User: My target's only tryptophan sits in a loop at the binding site, near two arginines. The target is a beta-propeller fold lactonase family protein from Micromonosporaceae, possibly just one domain.

Target sequence: MLYVANRGADTIAVFELTPALRRIAEVPCGGAWPRDLAIANNRIHAANQNSDTVVTFTTGRTPTPTGEVLHTGSPTCVLP

Starting minibinder: SAHTYILDLKDSDYPLFNPKDPDQTMLIEGAKIRINLKKSSSGKRRSLKGETITYSYDAKTKVIKFTIQ

In silico complex, binder last:
Amino acid sequence: MLYVANRGADTIAVFELTPALRRIAEVPCGGAWPRDLAIANNRIHAANQNSDTVVTFTTGRTPTPTGEVLHTGSPTCVLP
Amino acid sequence: SAHTYILDLKDSDYPLFNPKDPDQTMLIEGAKIRINLKKSSSGKRRSLKGETITYSYDAKTKVIKFTIQ
């Protein structure tokens, strides 16, 4: 699975790799200006710099907000 | 077996390019890759499953290539 943070559009794009590289979903990042993505403990974390949040998603073909939101000053990096 | 993937950032189906902020982040099989869209780069990462990911970005063509093996 390939996940891409789209700043400006403020989305996470999802691509499958098998059988071929294909975009299969695009979901809101839950904030503004997703500057960083990380995977840890079967979760995706989006660091949304301009909304001062880290939003947590399920993994898989259609990442879904878990409801977990961390408020932190202008996050630019999420460490696993 | 190695498989090579090609991601052309000029393709209208890939909204990855933002000229106001050329810094892009992606997760390839759980491995984090950060690139500067104005500067060619390459590197290696490990996937969550322990696979080797080799990537390159060509700033002239706006193409990312990566191999998973």

How do they meet?

Model: The binder's second strand pairs with the target backbone at Tyr3 and Ala5, while binder Asp21 reaches that tryptophan, Trp33, and target Arg7 and Arg35. All structures and binding outcomes here are computational estimates, not measurements. Each swap changes the current lead, initially your starting binder.

User: Does Lys32 to Asp raise, lower or preserve binding?

Model: It is predicted to preserve it. This third-strand lysine forms a salt bridge with target Asp36, whereas aspartate puts like charges together. The bridge seems dispensable, though binder Tyr5 may compensate with a new hydrogen bond to target Leu17.

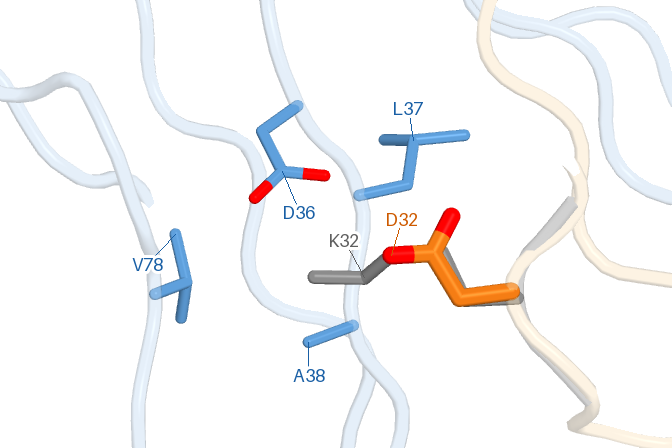
Lys32 to Asp near target Asp36, with the old side chain gray, the new one orange and target residues blue. Only one of the repeated predictions is pictured each time, with dashes for its possible hydrogen bonds; the text follows the consensus of the predictions, so the two can differ.

User: Is Tyr5 to Trp with Lys32 to Arg at least as good as the current lead?

Model: Yes, it is predicted to match it. Arginine keeps the bridge to target Asp36. In the first strand, tryptophan extends tyrosine's packing from target Leu17 to Leu21, without evident benefit.

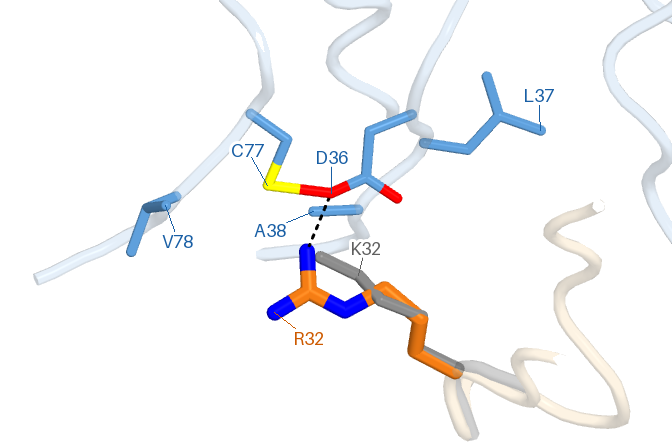
Lys32 to Arg near target Asp36 and Val78.

User: What is the expected effect of Asn18 to Val with Asp23 to Tyr?

Model: Little change is expected. Valine loses the loop's hydrogen bond to target Arg7. Tyrosine gives up the salt bridge with target Arg35 but keeps a backbone bond to Arg7, which needs no particular side chain.

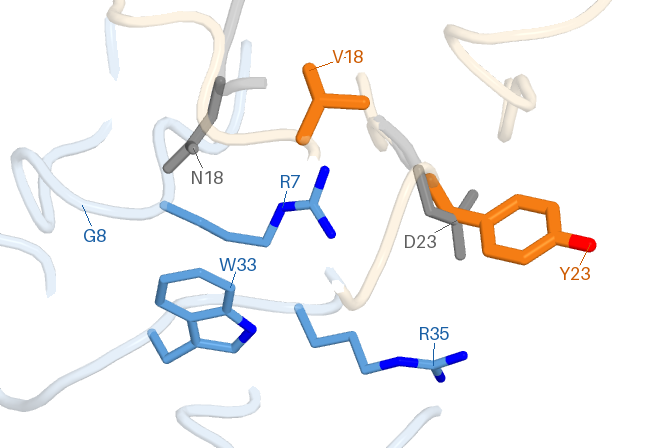
Asn18 to Val and Asp23 to Tyr near target Arg7 and Arg35.

User: Which way does Glu29 to Phe move binding?

Model: Down, in the prediction. Just past the second strand, glutamate hydrogen-bonds to the backbone of target Met1 through both its backbone and its side chain. Phenylalanine still rests against target Leu17 but loses those bonds, the likely cost.

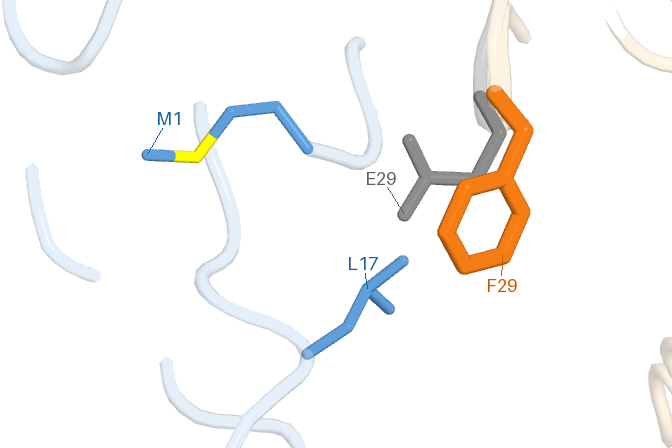
Glu29 to Phe near target Met1 and Leu17.

User: Does Leu16 to Ala measure up to the current lead?

Model: Yes, it is modelled as about equal. This loop leucine lies against target Val4, while alanine only grazes target Asn6, so that packing appears optional.

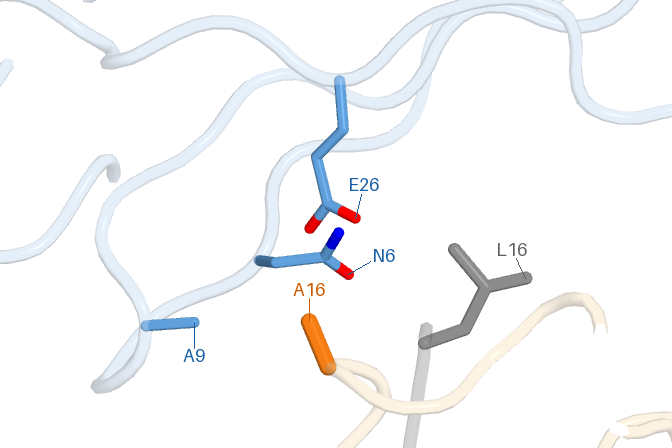
Leu16 to Ala near target Asn6, with the old binder overlaid on the new pose.

User: What should I expect from Glu29 to Ile?

Model: Weaker predicted binding. Isoleucine keeps the backbone pairing with target Met1 and the packing on Leu17, but cannot make glutamate's side-chain hydrogen bond. That suggests the polar tip matters.

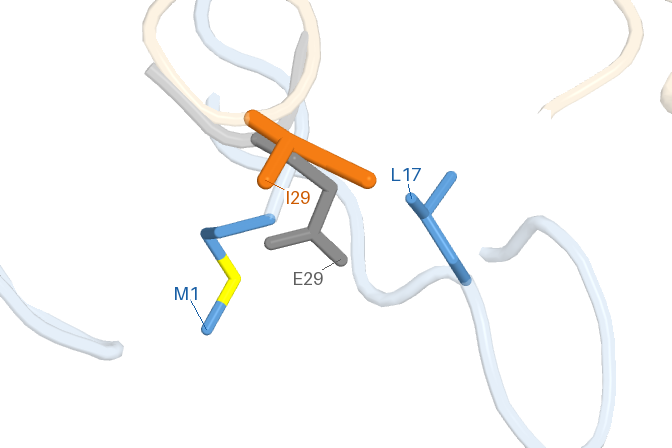
Glu29 to Ile near target Met1 and Leu17.

User: Does Tyr14 to Asp with Pro15 to Asn raise, lower or preserve binding?

Model: It preserves it, as modelled. The loop trades tyrosine's packing on target Phe15 for a salt bridge with target Arg23. Asparagine, like proline, hardly reaches the target.

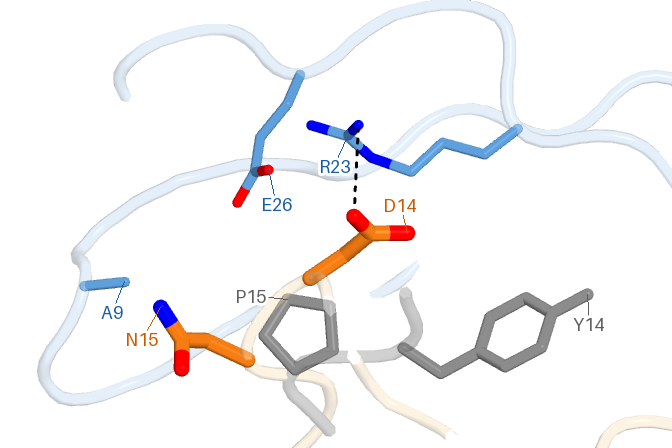
Tyr14 to Asp and Pro15 to Asn near target Arg23, with the old binder overlaid on the new pose.

User: Does Ile28 to Arg hold its own against the current lead?

Model: No, it is predicted to fall far short. This second-strand isoleucine only brushes target Met1 and Leu2, yet with arginine no reliable bound arrangement emerges. A long, charged side chain may disrupt the pairing strand, but there are no trustworthy contacts to confirm it.

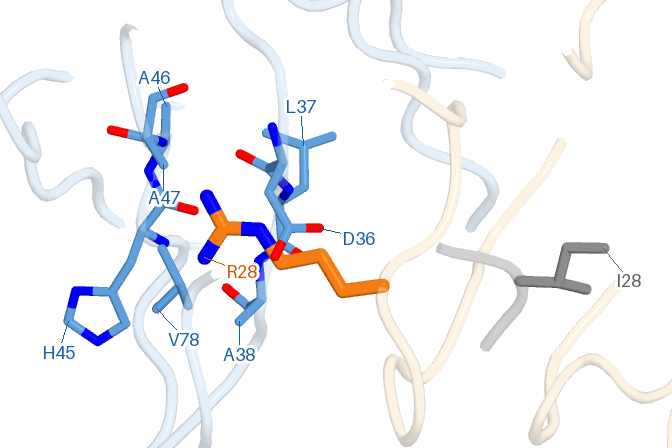
Ile28 to Arg, with the variant overlaid on the earlier pose near target Asp36, Leu37 and Ala38.

User: What effect should Asp23 to Glu with Arg34 to Thr have?

Model: Essentially none is expected. Glutamate moves the salt bridge from target Arg35 to Arg7. Threonine removes a third-strand positive charge near both arginines, but easing that repulsion brings no visible gain here.

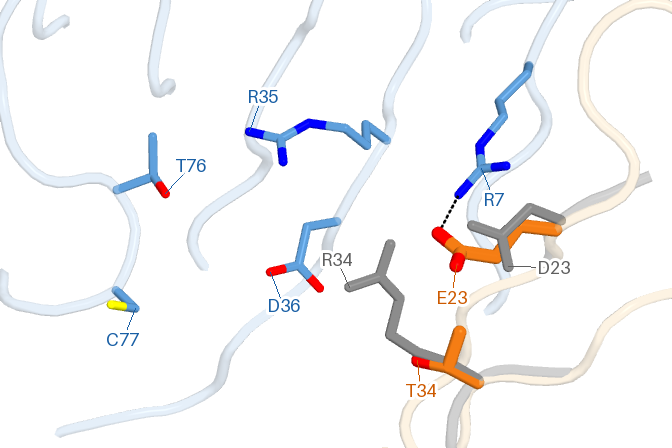
Asp23 to Glu and Arg34 to Thr near target Arg7 and Arg35.

User: Does Ile28 to Leu raise, lower or preserve binding?

Model: It is predicted to raise it, making this the current lead. Leucine settles against both target Leu2 and Leu17, while binder Phe66 loses touch with Leu17. Branching farther from the backbone probably fits this hydrophobic patch better.

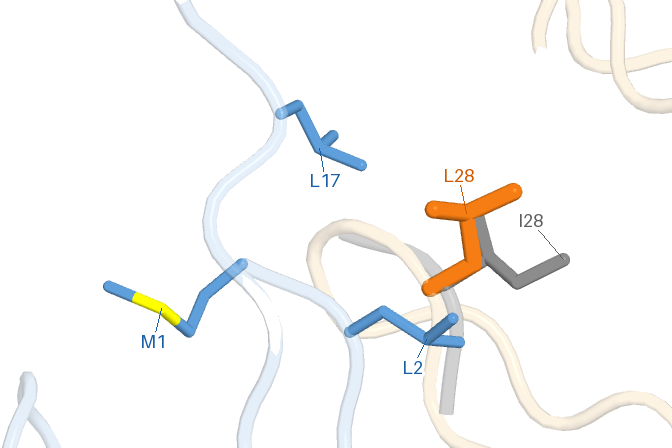
Ile28 to Leu near target Met1, Leu2 and Leu17.

User: Is Asp23 to Phe at least as good as that?

Model: Yes, the prediction puts them level. As with tyrosine, the bridge to target Arg35 goes and the backbone bond to Arg7 stays, so the charge seems unnecessary.

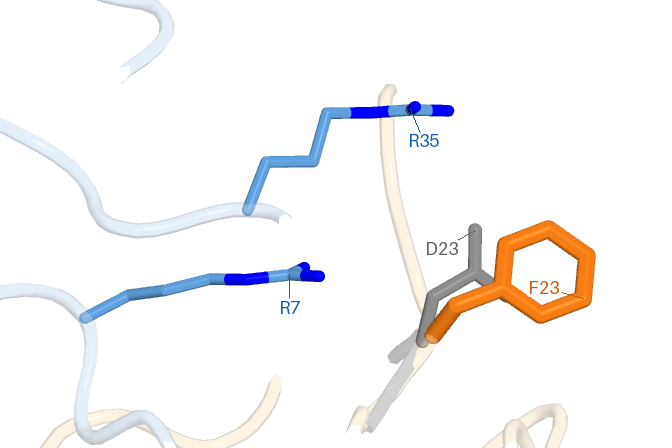
Asp23 to Phe near target Arg7 and Arg35.

User: What is the expected effect of Leu7 to Phe?

Model: No appreciable change is expected. This first-strand leucine contacts target Phe15 and Leu21, and the ring also reaches Leu2 and Val4. The patch apparently accepts extra bulk without rewarding it.

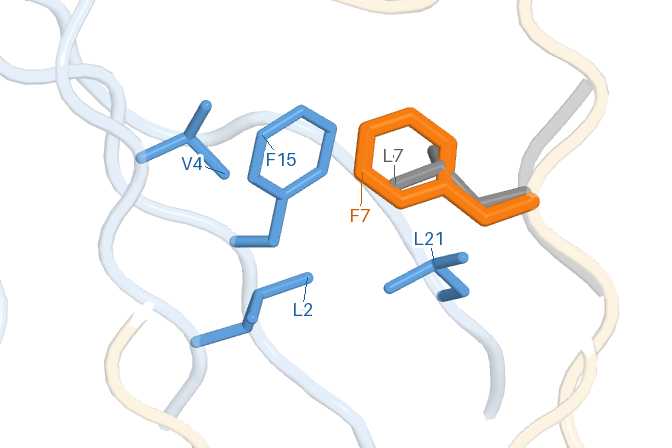
Leu7 to Phe among target Leu2, Val4, Phe15 and Leu21.

User: Which way does Tyr14 to Asp alone move binding?

Model: Neither way, as computed. Packing on target Phe15 again gives way to a salt bridge with target Arg23, seemingly an even trade.

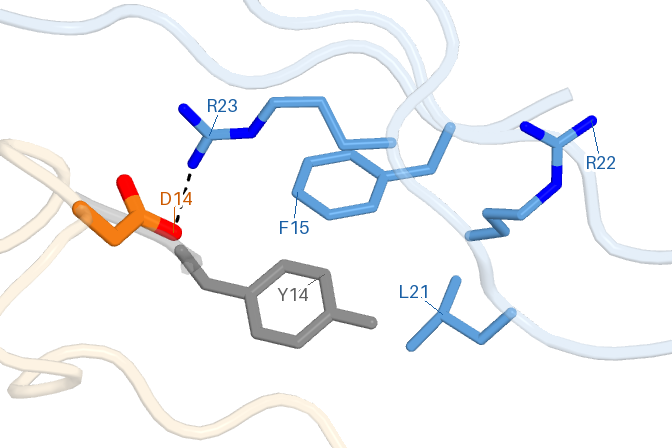
Tyr14 to Asp near target Phe15 and Arg23.

User: Does Asp21 to Ser measure up to the current lead?

Model: Yes, it is predicted to surpass it and becomes the current lead. Serine gives up the contacts with target Trp33 and the bridges to Arg7 and Arg35, and simply hydrogen-bonds to Arg7. Binder Asp23 now bridges to Arg7, Gln24 meets target Val4, and Tyr14 meets target Arg23. The smaller loop residue may let its neighbours settle better.

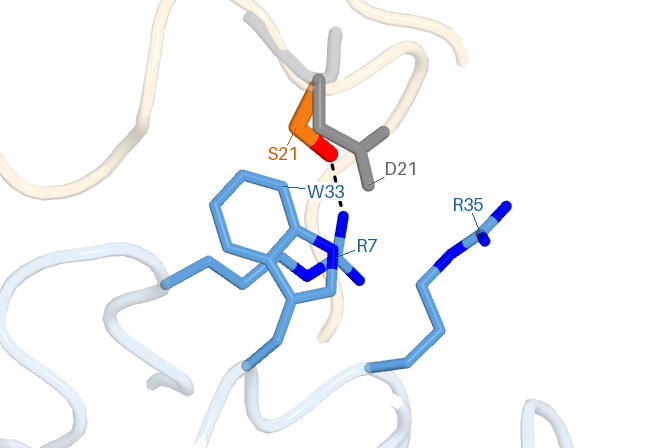
Asp21 to Ser near target Arg7, Trp33 and Arg35.

User: What should I expect from Ile6 to Val?

Model: Diminished binding is expected. Either first-strand residue only skims target Leu21, but binder Gln24 loses its contact with target Val4, and Thr25 its hydrogen bond to target Arg7. The effect may travel through the binder's own packing.

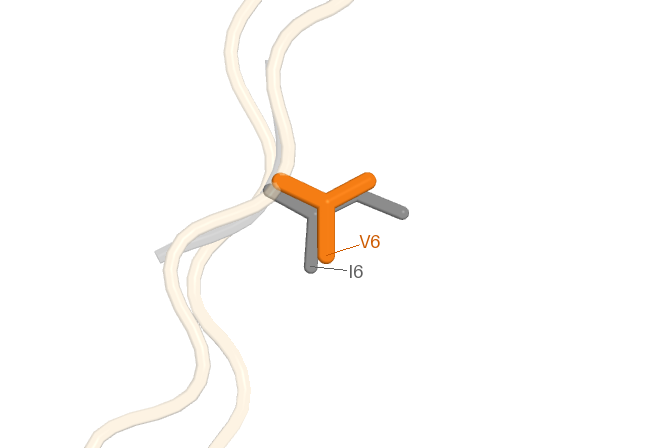
Ile6 to Val, with no target residue close enough to draw.

User: Does Tyr14 to Arg with Leu27 to His raise, lower or preserve binding?

Model: It lowers it, in the prediction. Arginine replaces tyrosine's hydrogen bonds to target Asn6 and Glu26 with a bridge to Glu26, but sits near positive Arg23. Histidine keeps the strand pairing but puts a polar ring against target Tyr3, Leu37, Ala38 and Ile39. Either swap could be responsible.

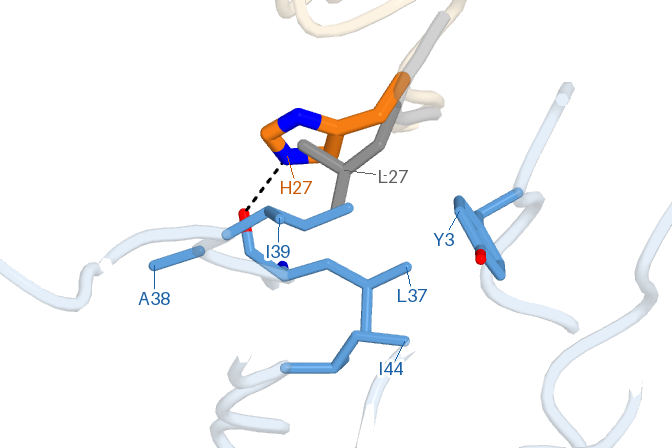
Leu27 to His among target Tyr3, Leu37, Ala38 and Ile39.

User: Is Leu27 to Met with Glu29 to Leu at least as good as the current lead?

Model: No, it is predicted to fall short. Methionine keeps leucine's contacts and adds target Ile39, while Leu29 lacks the side-chain bond to target Met1. That loss fits the earlier Glu29 variants, though methionine may contribute.

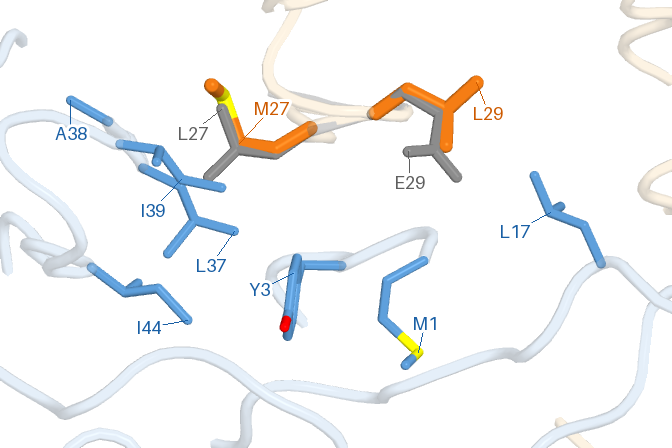
Leu27 to Met and Glu29 to Leu near target Met1, Tyr3 and Leu17.

User: What is the expected effect of Lys20 to Asp?

Model: It is expected to weaken binding. Neither loop residue makes lasting contact with the target. Binder Gln24 slips off target Val4, but the contacts offer no clear explanation.

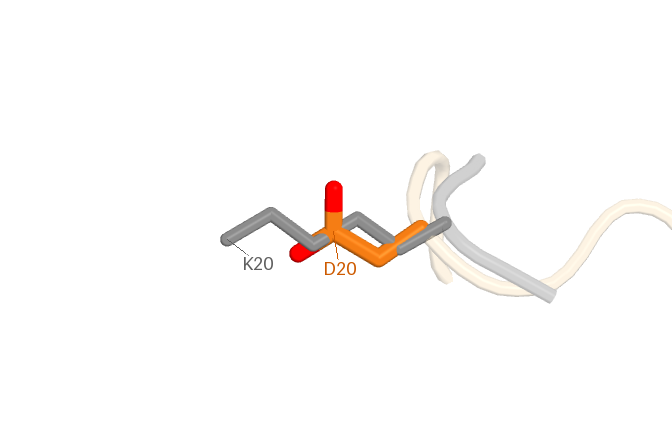
Lys20 to Asp, with no target residue close enough to draw.

User: Which way does Ile35 to Val with Thr67 to Ile move binding?

Model: Up, as predicted, so this becomes the current lead. These positions, in the third and sixth strands, have no persistent target contact before or after. Contacts don't explain the gain, and neither swap can be credited alone.

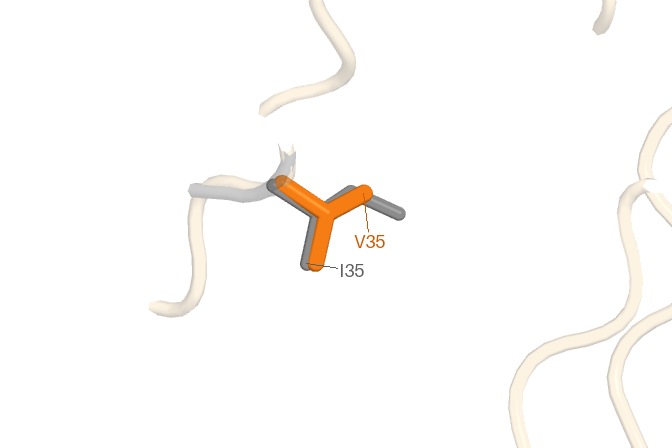
Ile35 to Val, with no target residue close enough to draw.

User: Which design is best overall?

Model: The one carrying Ile28 to Leu, Asp21 to Ser, Ile35 to Val and Thr67 to Ile. It is predicted to bind far better than the start, with a confidently modelled interface.

Final sequence: SAHTYILDLKDSDYPLFNPKSPDQTMLLEGAKIRVNLKKSSSGKRRSLKGETITYSYDAKTKVIKFIIQ

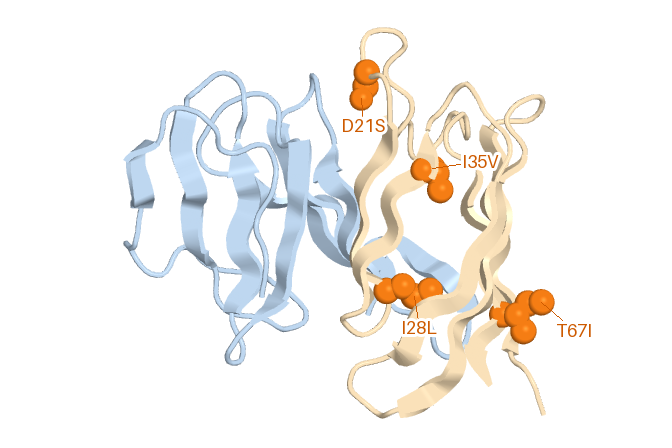
The whole final complex, with the target pale blue, the binder pale orange and the changed side chains as orange spheres.

User: What does this target want from a binder?

Model: The predictions favor a strand that pairs with the target backbone, from binder Thr25 on target Ala5, through Leu27 on Tyr3, to Glu29 on Met1. Along it, they favor leucine at 28 against target Leu2 and Leu17, and glutamate at 29 for its side-chain hydrogen bond. Binder Tyr5, Leu7, Met26 and Leu27 supply further hydrophobic packing, with no evident reward for larger side chains at 5 or 7.

Near target Arg7, small, polar serine at binder position 21 is preferred to aspartate, even without touching Trp33. Salt bridges from binder positions 23 and 32 look optional.

The predictions argue most strongly against arginine at 28, and also against hydrophobic replacements at 29, valine at 6, aspartate at 20, and arginine at 14 combined with histidine at 27. Positions away from the interface count too, with Val35 and Ile67 favored as a pair.